# Reading a nanobody interface on a DtxR-family repressor, one swap at a time

The target is an iron (metal) dependent repressor of the DtxR family from Anaerotignum, and the sequence may be one domain of it. Such proteins are bacterial regulators that switch genes off when metal is bound.

Target sequence: MKLQESGENYLETILILEKRNGIARSVDVATELGFSKPSVSRAVSILKEGGYVTIGNIGQLLLTDKGRQVAQNIYDRHCFIKECLMFLGVSPETAEADACRLEHVLSEETLSCMKAHYESHMAEQKS

The binder is a nanobody, a single antibody domain that reaches its target mainly through three loops, CDR1, CDR2 and CDR3.

Starting nanobody: QVQLVESGGGLVQPGGSLRLSCAASGFTYPPYLMAWFRQAPGKEREGVSWLFTVTGSATYVDSVKDRFTISRHNANNTVYLQMNMLKPEDTAIYYCAAEGFSLYYGSGRDGYYWGQGTQVTVSS

A model of the two together, with the target as the first chain:
Amino acid sequence: MKLQESGENYLETILILEKRNGIARSVDVATELGFSKPSVSRAVSILKEGGYVTIGNIGQLLLTDKGRQVAQNIYDRHCFIKECLMFLGVSPETAEADACRLEHVLSEETLSCMKAHYESHMAEQKS
Amino acid sequence: QVQLVESGGGLVQPGGSLRLSCAASGFTYPPYLMAWFRQAPGKEREGVSWLFTVTGSATYVDSVKDRFTISRHNANNTVYLQMNMLKPEDTAIYYCAAEGFSLYYGSGRDGYYWGQGTQVTVSS
């Protein structure tokens, strides 16, 4: 099952809550994304069927290896895109908002080229 | 619990230097972004410097560029702000901040953990 942008947002949010709180619960996902509990429940069911998430013994959301790889990739994209935008002079607030959108749509080729160019420029600045 | 504790503030003459420290504790995972903000009397809190912890890259607001340096001690998760060539305009409460593992999915959300602040006063 191919994962849509909204599904990537859920997986990334689960990862973030895990990093922040040590635990991710559906109610916290709803709060973080500003969605209703029924909407989150439906999304979680789809992610479970796709093999991205399981439910733990106390009802917590757990990322599978598949889900964690997707979530980590999107999170890493977010962090890098925000850094690049801020380097270009974009305000932190705008960079955060734009990174949230761009992290889902940029190709791996584009990101790889951006990383190479950014790292080359940073090396020139240090020398 | 996440705690950020600033130290190193004080009174200094124009042209002087101070080094601020921020001791960070209680993180389950290291934050990807650490920052310094400041707030002068009667003004809004403004960002001063940002450190991206994975790459080690730093950015600065123009008014402090080439005078301030943000850095980090990897072993004990301490962030520093070296402030040189201080001006009266740099007088403010300086706050340490760390990305709180929150994403912006709407307007106005604050994704930072904040310290209590440390006063810097630049006066002759």

Residues are numbered sequentially along each chain, not by an antibody scheme. Every structure and every binding effect described here is a computer prediction; none has been measured in a laboratory.

In the starting model, the nanobody lies across helices of the target. From CDR1, Tyr29 rests on target Lys19, while Tyr32 covers target Cys79 and Lys82 and hydrogen-bonds to Lys82. From CDR2, Trp50 meets target Met86 and Pro92, Phe52 lies against target Glu83 and Met86, and Thr55 and Ser57 both hydrogen-bond to Glu83. CDR3 adds a salt bridge from Glu99 to target Lys82, and places Phe101, Leu103, Tyr104 and Tyr105 on the target's surface.

Each trial makes one swap in the best design so far, called the parent. A swap is carried forward only if its predicted binding beats the parent's.

## Phe52 to Lys

Phe52, in CDR2, lies against target Glu83 and Met86. The swap replaces its aromatic ring with a long, positively charged chain. How would you characterise the binding outcome of Phe52 to Lys?

Impaired binding is the prediction, by a large margin, so the starting design remains the parent. The model finds no reliable placement for the variant, leaving no new contacts to interpret. A likely reason is that lysine lacks the broad hydrophobic surface that phenylalanine offers Met86, even though its charge could suit Glu83.

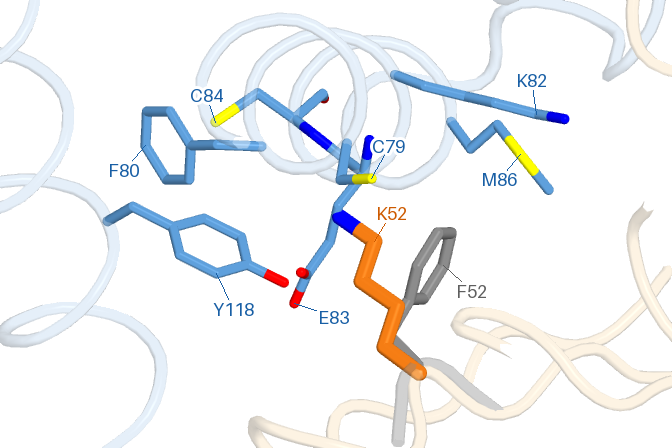
Phe52 to Lys, with the variant laid onto the earlier design's pose: old side chain gray, new one orange, and target residues including Lys82, Glu83 and Met86 blue. The close-ups each come from a single predicted structure, whose polar contacts are dashed; only those that persist from model to model count as bonds in the text.

## Ser57 to Leu

Ser57, also in CDR2, hydrogen-bonds to target Glu83 and Tyr118. Leucine is larger, and its side chain cannot hydrogen-bond. Is binding to the target worse or better with Ser57 to Leu?

Better, according to the prediction, and the leucine design becomes the parent. Leu57 now rests against target Glu83 and Phe87. The whole pose shifts too: Phe52 gains contact with target Lys82, Phe101 trades Lys19 for Ile16, and the backbone of Ser102 hydrogen-bonds to Glu96, while Tyr32 loses its hydrogen bond to Lys82. Hydrophobic contact with Phe87 probably helps, though the shifted pose may share the credit.

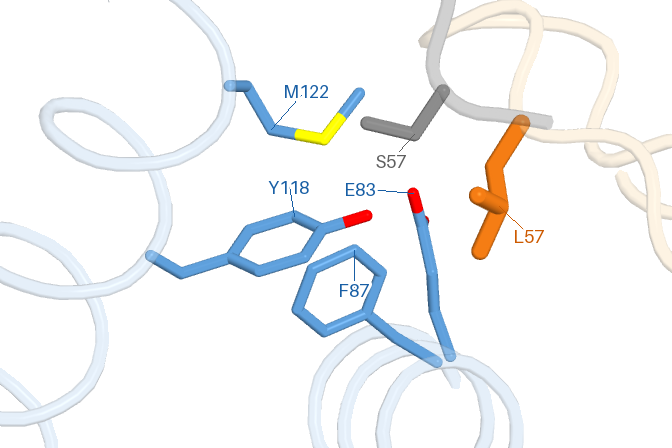
Ser57 to Leu, shown with target residues Glu83, Phe87, Tyr118 and Met122.

## Thr59 to Asn

Thr59 sits near the end of CDR2 and makes only marginal contact with target Met86. Asparagine is similar in size but more polar. What happens to binding in the Thr59 to Asn variant?

It likely goes down, and a long way, so the parent stays. Asn59 has the same slight contact with Met86. Elsewhere, Leu57 gains contact with target Met122, and Leu103 loses contact with target Thr13. These small changes do not explain so large a predicted loss.

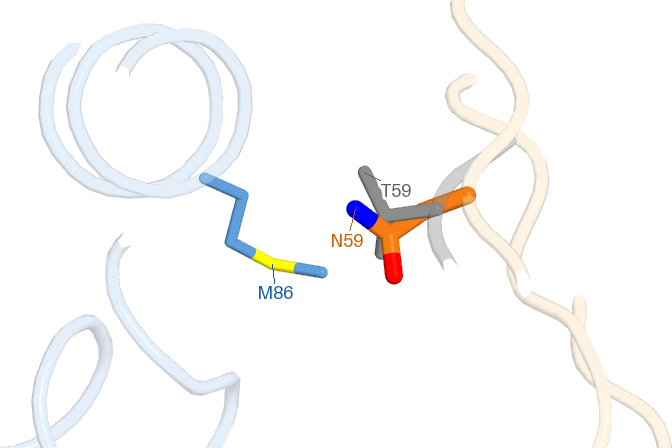
Thr59 to Asn, shown with target residue Met86.

## Ser102 to Asp

Ser102, in CDR3, uses its backbone to hydrogen-bond to target Glu96. Aspartate introduces a negative charge. How would you characterise the binding outcome of Ser102 to Asp?

Impaired binding is predicted, and the parent is kept. Asp102 forms a salt bridge with target Arg20, but it also lies close to target Glu32, which carries the same charge. The pose moves, the hydrogen bond to Glu96 disappears, and Tyr113 leaves Arg20 as Tyr104 reaches Cys100. Repulsion from Glu32 may offset what the salt bridge offers.

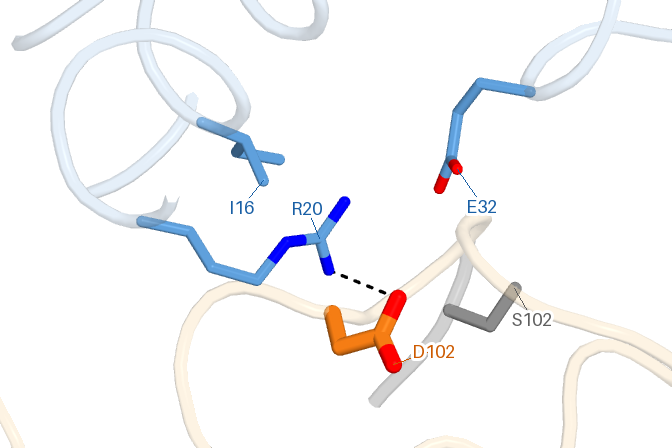
Ser102 to Asp, with the old binder laid onto the new pose, shown with target residues Ile16, Arg20 and Glu32.

## Tyr104 to Glu

Tyr104, in CDR3, lies against target Leu33. The swap exchanges a neutral aromatic side chain for an acidic one. Is binding to the target worse or better with Tyr104 to Glu?

Worse, the prediction says, and the parent does not change. Glu104 leaves Leu33 and only grazes target Glu32. Leu57 gains contact with target Met122, while the backbone hydrogen bond from Ser102 to Glu96 is lost. A plausible reason is that the new negative charge sits poorly beside the target's own acidic Glu32.

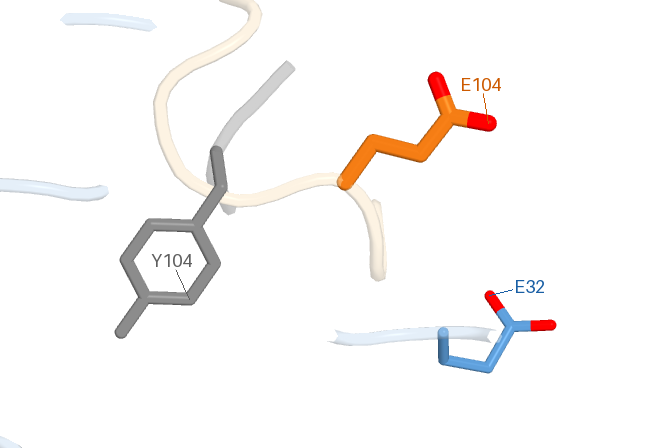
Tyr104 to Glu, with the old binder laid onto the new pose, shown with target residue Glu32.

## Thr28 to Trp

Thr28, in CDR1, touches target Lys19. Tryptophan is far larger and could cover more of the surface. What happens to binding in the Thr28 to Trp variant?

It likely goes down, so the parent stays in place. Yet Trp28 makes more contacts, not fewer: it spreads over target Lys19, Arg20, Asn21 and Gly22, its backbone hydrogen-bonds with that of Lys19, and its side chain hydrogen-bonds to the backbone of Asn21. The one listed loss is the backbone hydrogen bond from Ser102 to target Glu96. That may contribute, but the contacts do not clearly account for the result. More contact does not guarantee better predicted binding.

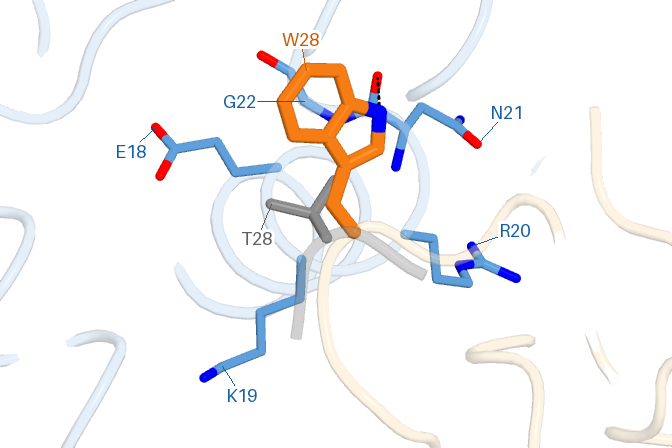
Thr28 to Trp, shown with target residues Glu18, Lys19, Arg20, Asn21 and Gly22.

## Phe101 to His

Phe101, in CDR3, lies among target Ile16, Tyr75, His78 and Glu96. Histidine keeps an aromatic ring but makes it smaller and polar. How would you characterise the binding outcome of Phe101 to His?

Improved binding is predicted, and the histidine design becomes the parent. His101 still contacts target Ile16, Tyr75 and His78, now also touches Glu12, and hydrogen-bonds to both Glu12 and His78. Separately, Arg109 gains contact with target Glu32. The likely advantage is a ring that can hydrogen-bond to polar neighbors while still resting on the hydrophobic ones.

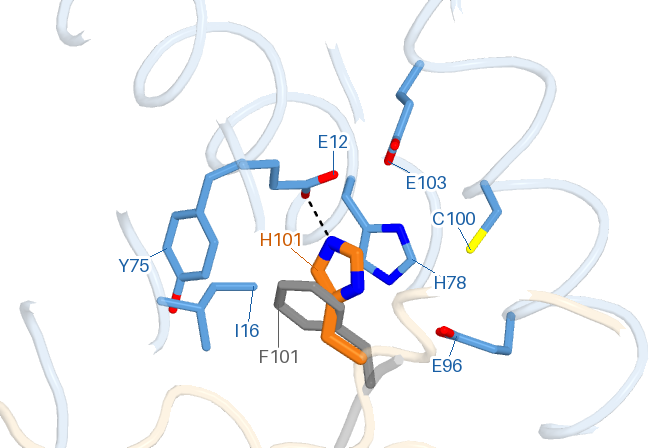
Phe101 to His, shown with target residues including Glu12, Ile16, Tyr75, His78 and Glu96.

## Tyr104 to Pro

In this parent, Tyr104 touches target Leu33 and Phe35. Proline is smaller, rigid and uncharged. Is binding to the target worse or better with Tyr104 to Pro?

Neither; predicted binding is about the same, and the parent is retained. Pro104 gives up both hydrophobic neighbors and rests on target Asn9 instead, while Tyr105 loses contact with target Arg101. The tyrosine's contacts with Leu33 and Phe35 therefore seem to add little here, which fits the idea that glutamate's problem at this position is its charge.

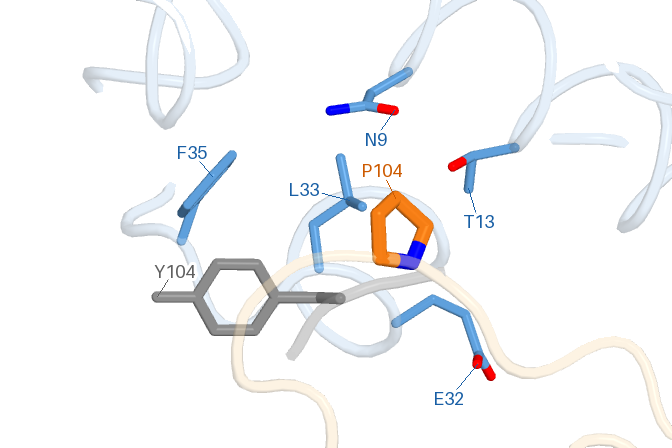
Tyr104 to Pro, shown with target residues Asn9, Thr13, Glu32, Leu33 and Phe35.

## Tyr32 to Asp

Tyr32, in CDR1, lies against target Cys79. Aspartate is much smaller and negatively charged. What happens to binding in the Tyr32 to Asp variant?

It likely goes down, by a large amount, and the parent is unchanged. The model cannot settle the variant on the target with any confidence, so there are no contacts to compare. The probable cause is the loss of the large aromatic ring that covers Cys79.

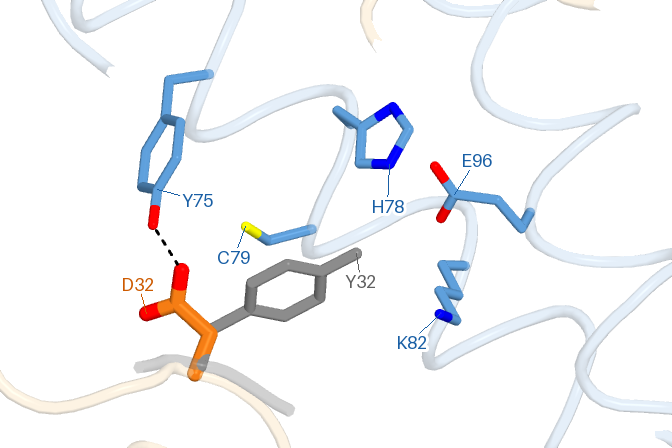
Tyr32 to Asp, shown with target residues Tyr75, His78, Cys79, Lys82 and Glu96.

## Tyr105 to Arg

Tyr105, in CDR3, touches target Cys100 and Arg101. Arginine is long and positively charged. How would you characterise the binding outcome of Tyr105 to Arg?

Impaired binding is the prediction, so the parent holds. Arg105 keeps Cys100 but loses Arg101, and the pose shifts. Glu99 gives up a hydrogen bond to target Tyr75 for a salt bridge with Lys82, and comes close to the like-charged Glu96. The backbone hydrogen bond from Gly100 to Lys82 and the one from His101 to Glu12 both vanish. Placing one positive charge near another, target Arg101, may be what disturbs the fit.

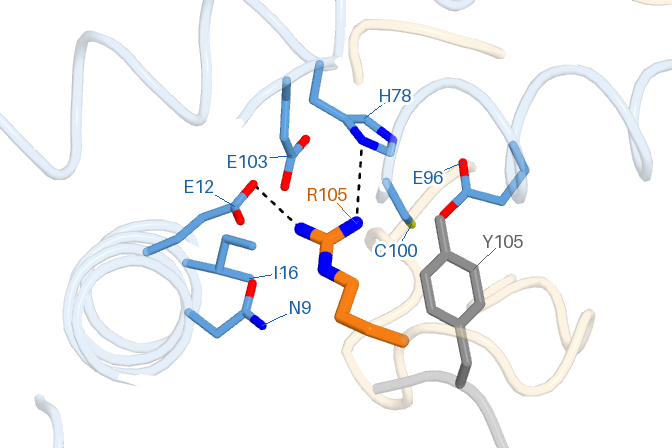
Tyr105 to Arg, shown with target residues including Asn9, Glu12, His78, Glu96 and Cys100.

## Phe52 to Asp

Phe52 now lies against target Lys82, Glu83 and Met86. This swap puts a short, negatively charged side chain there. Is binding to the target worse or better with Phe52 to Asp?

Worse, and by a large margin in the prediction; the parent stays. Again, no dependable pose emerges. Lysine and aspartate carry opposite charges, yet both are predicted to fail badly here, so the sign of the charge is unlikely to be the whole story. What both lack is phenylalanine's hydrophobic ring.

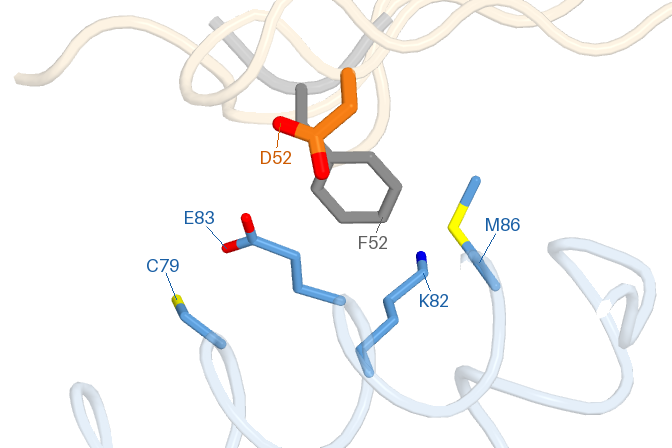
Phe52 to Asp, shown with target residues Cys79, Lys82, Glu83 and Met86.

## Leu57 to Phe

Leu57 rests against target Glu83 and Phe87. Phenylalanine is also hydrophobic, but larger and aromatic. What happens to binding in the Leu57 to Phe variant?

It likely goes up, and the phenylalanine design becomes the parent. Phe57 keeps Glu83 and Phe87 and adds target Met86 and Met122. At the other end of the interface, the side chain of Tyr104 gains a hydrogen bond to the backbone of target Leu33. The larger ring probably helps by covering more of this hydrophobic patch.

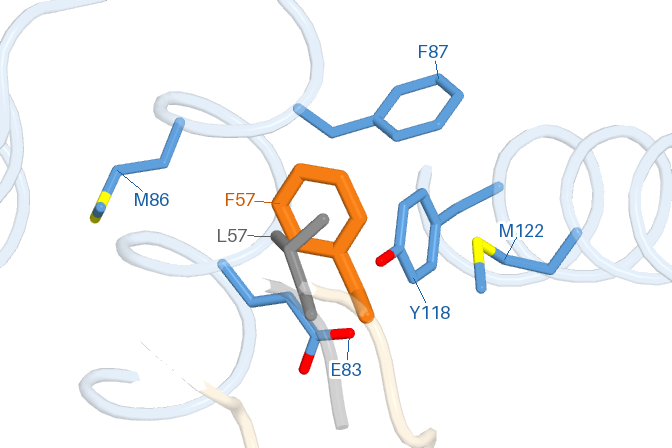
Leu57 to Phe, shown with target residues Glu83, Met86, Phe87, Tyr118 and Met122.

## Gly100 to Val

Gly100, in CDR3, hydrogen-bonds through its backbone to target Lys82. Valine adds a branched side chain. How would you characterise the binding outcome of Gly100 to Val?

Strongly impaired binding is predicted, and the parent remains. Val100 touches target Lys19, and its backbone now hydrogen-bonds to Tyr75 rather than Lys82. Glu99 swaps its hydrogen bond to Tyr75 for a salt bridge with Lys82, close to the like-charged Glu96. His101 gains a hydrogen bond to His78, but Ser102 loses one to Glu96 and Tyr104 loses its bond to the Leu33 backbone. The added bulk probably prevents the loop from keeping the shape that glycine allows.

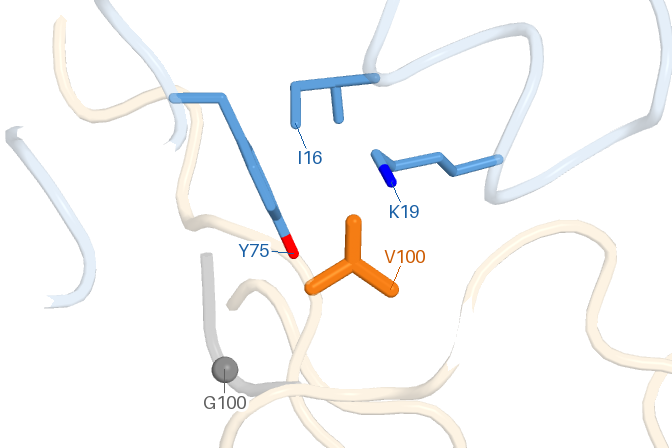
Gly100 to Val, with the old binder laid onto the new pose, shown with target residues Ile16, Lys19 and Tyr75.

## Phe57 to Arg

Phe57 covers target Glu83, Met86, Phe87 and Met122. Arginine is long too, but positively charged. Is binding to the target worse or better with Phe57 to Arg?

Worse, the prediction says, and far worse; the parent is kept. The variant has no trustworthy placement on the target. Arginine could in principle pair with Glu83, but its charge is likely a poor match for Met86, Phe87 and Met122.

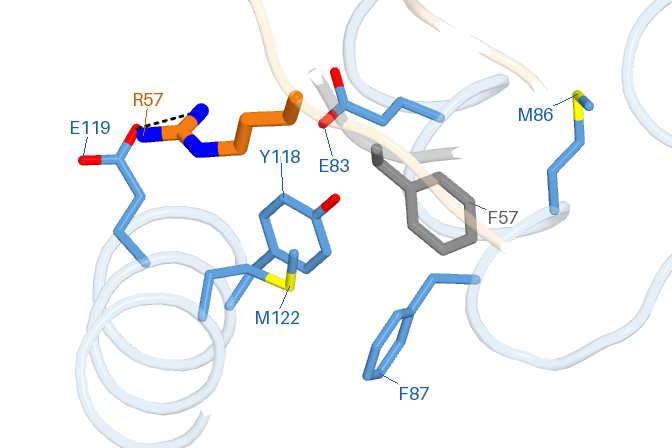
Phe57 to Arg, shown with target residues including Glu83, Met86, Phe87, Glu119 and Met122.

## Tyr32 to Ile

Tyr32 now covers target Cys79 and Lys82. Isoleucine is hydrophobic but has neither a ring nor a hydroxyl group. What happens to binding in the Tyr32 to Ile variant?

It likely goes down, again by a large amount, and the parent stands. Ile32 keeps Cys79, reaches Tyr75 and loses Lys82. His101, Leu103 and Tyr113 each gain a contact, but Tyr104 loses its hydrogen bond to the Leu33 backbone, and Arg109 loses those to the backbones of Thr31 and Glu32. Since aspartate also fares very badly in the predictions, the shared loss of the aromatic ring is the likeliest reason.

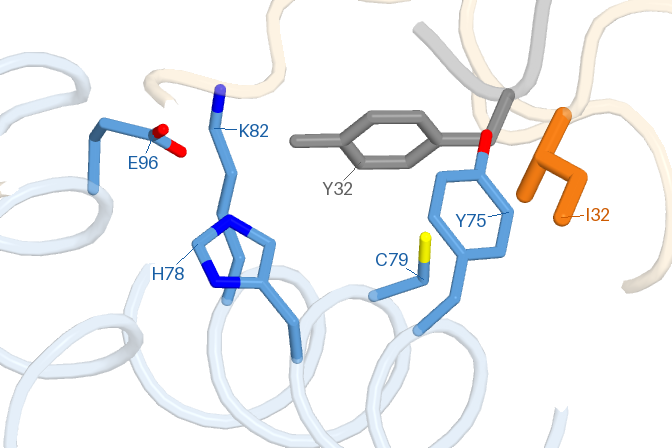
Tyr32 to Ile, shown with target residues Tyr75, His78, Cys79, Lys82 and Glu96.

## His101 to Phe

His101 hydrogen-bonds to target Glu12 and touches Ile16, Tyr75 and His78. This swap restores the original phenylalanine, now alongside Phe57. How would you characterise the binding outcome of His101 to Phe?

Impaired binding is predicted, so histidine stays in the parent. Phe101 keeps the surrounding contacts, adds Cys79, and hydrogen-bonds to target Arg20 through its backbone. It loses the side-chain hydrogen bond to Glu12, which phenylalanine cannot make. That is the likely cost, though Tyr104 and Arg109 also lose hydrogen bonds to the backbones of Leu33 and Glu32.

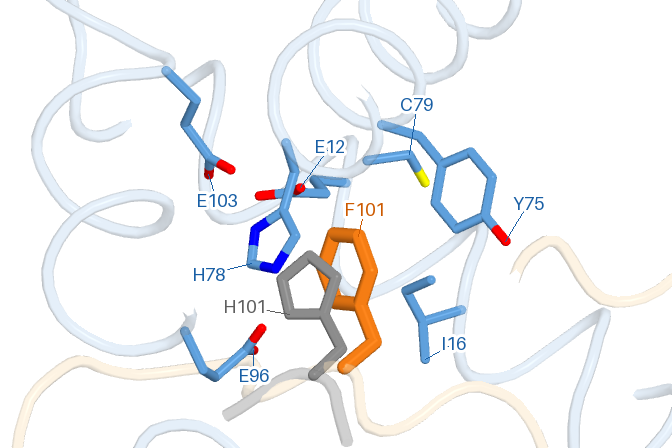
His101 to Phe, shown with target residues including Glu12, Ile16, Tyr75, His78 and Cys79.

## Tyr112 to Phe

Tyr112, late in CDR3, only brushes target Lys82. The swap removes just its hydroxyl group. Is binding to the target worse or better with Tyr112 to Phe?

Worse, and by a large margin in the prediction; the parent does not change. Phe112 has no lasting contact with the target, and Tyr105 loses contact with target Ala97. Such small differences do not explain the size of the drop.

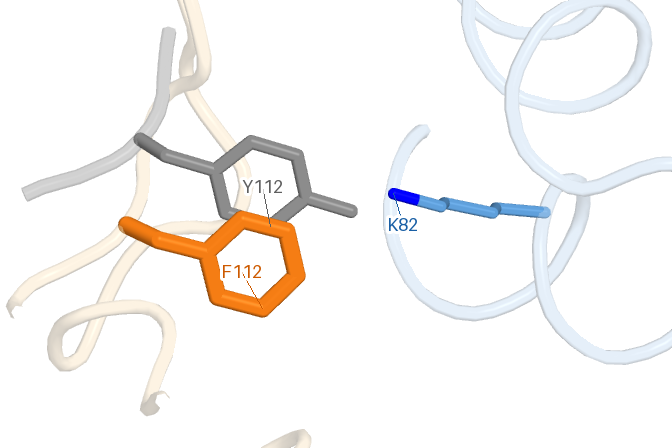
Tyr112 to Phe, shown with target residue Lys82.

## The best design

The overall best is the last parent, which differs from the starting nanobody at two positions: Ser57 has become Phe, by way of Leu, and Phe101 has become His. Its predicted binding is far better than the starting design's, and its modelled interface is confident.

Final nanobody: QVQLVESGGGLVQPGGSLRLSCAASGFTYPPYLMAWFRQAPGKEREGVSWLFTVTGFATYVDSVKDRFTISRHNANNTVYLQMNMLKPEDTAIYYCAAEGHSLYYGSGRDGYYWGQGTQVTVSS

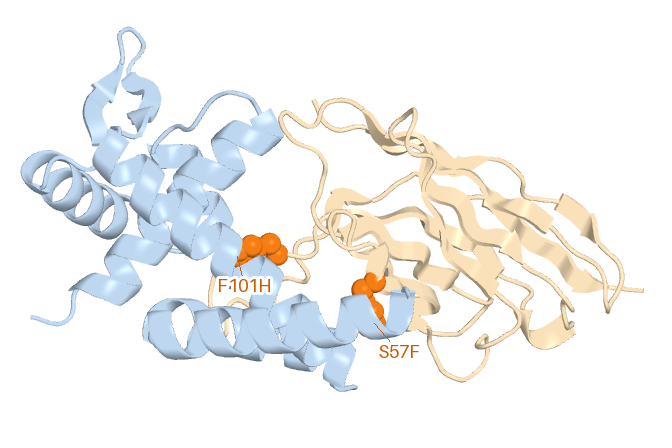
The whole final complex, with the target in pale blue, the binder in pale orange, and the side chains that differ from the start as orange spheres.

## What this target wants from a binder

The predictions favor a hydrophobic, aromatic CDR2 against the target's Glu83, Met86, Phe87 and Met122. At binder position 57, leucine is predicted to beat serine and phenylalanine to beat leucine, while arginine fails badly. Position 52 favors phenylalanine over either charge tested. In CDR1, position 32 favors tyrosine over both aspartate and isoleucine, so an aromatic ring appears to matter beside target Cys79 and Lys82.

Position 101 calls for a ring that can also hydrogen-bond: histidine is predicted to beat phenylalanine in both directions of the swap, beside target Glu12 and His78. Nearby, the predictions favor keeping Gly100, Ser102 and Tyr105. Position 104 is more forgiving, since proline matches tyrosine, but an acidic side chain near target Glu32 is best avoided.

Added charge deserves caution: every swap here that introduces a charged side chain is predicted to weaken binding, even where an oppositely charged partner is close. Added size needs care too, as tryptophan at position 28 shows. Finally, Thr59 and Tyr112 are best left alone, although their slight contacts with the target do not reveal why.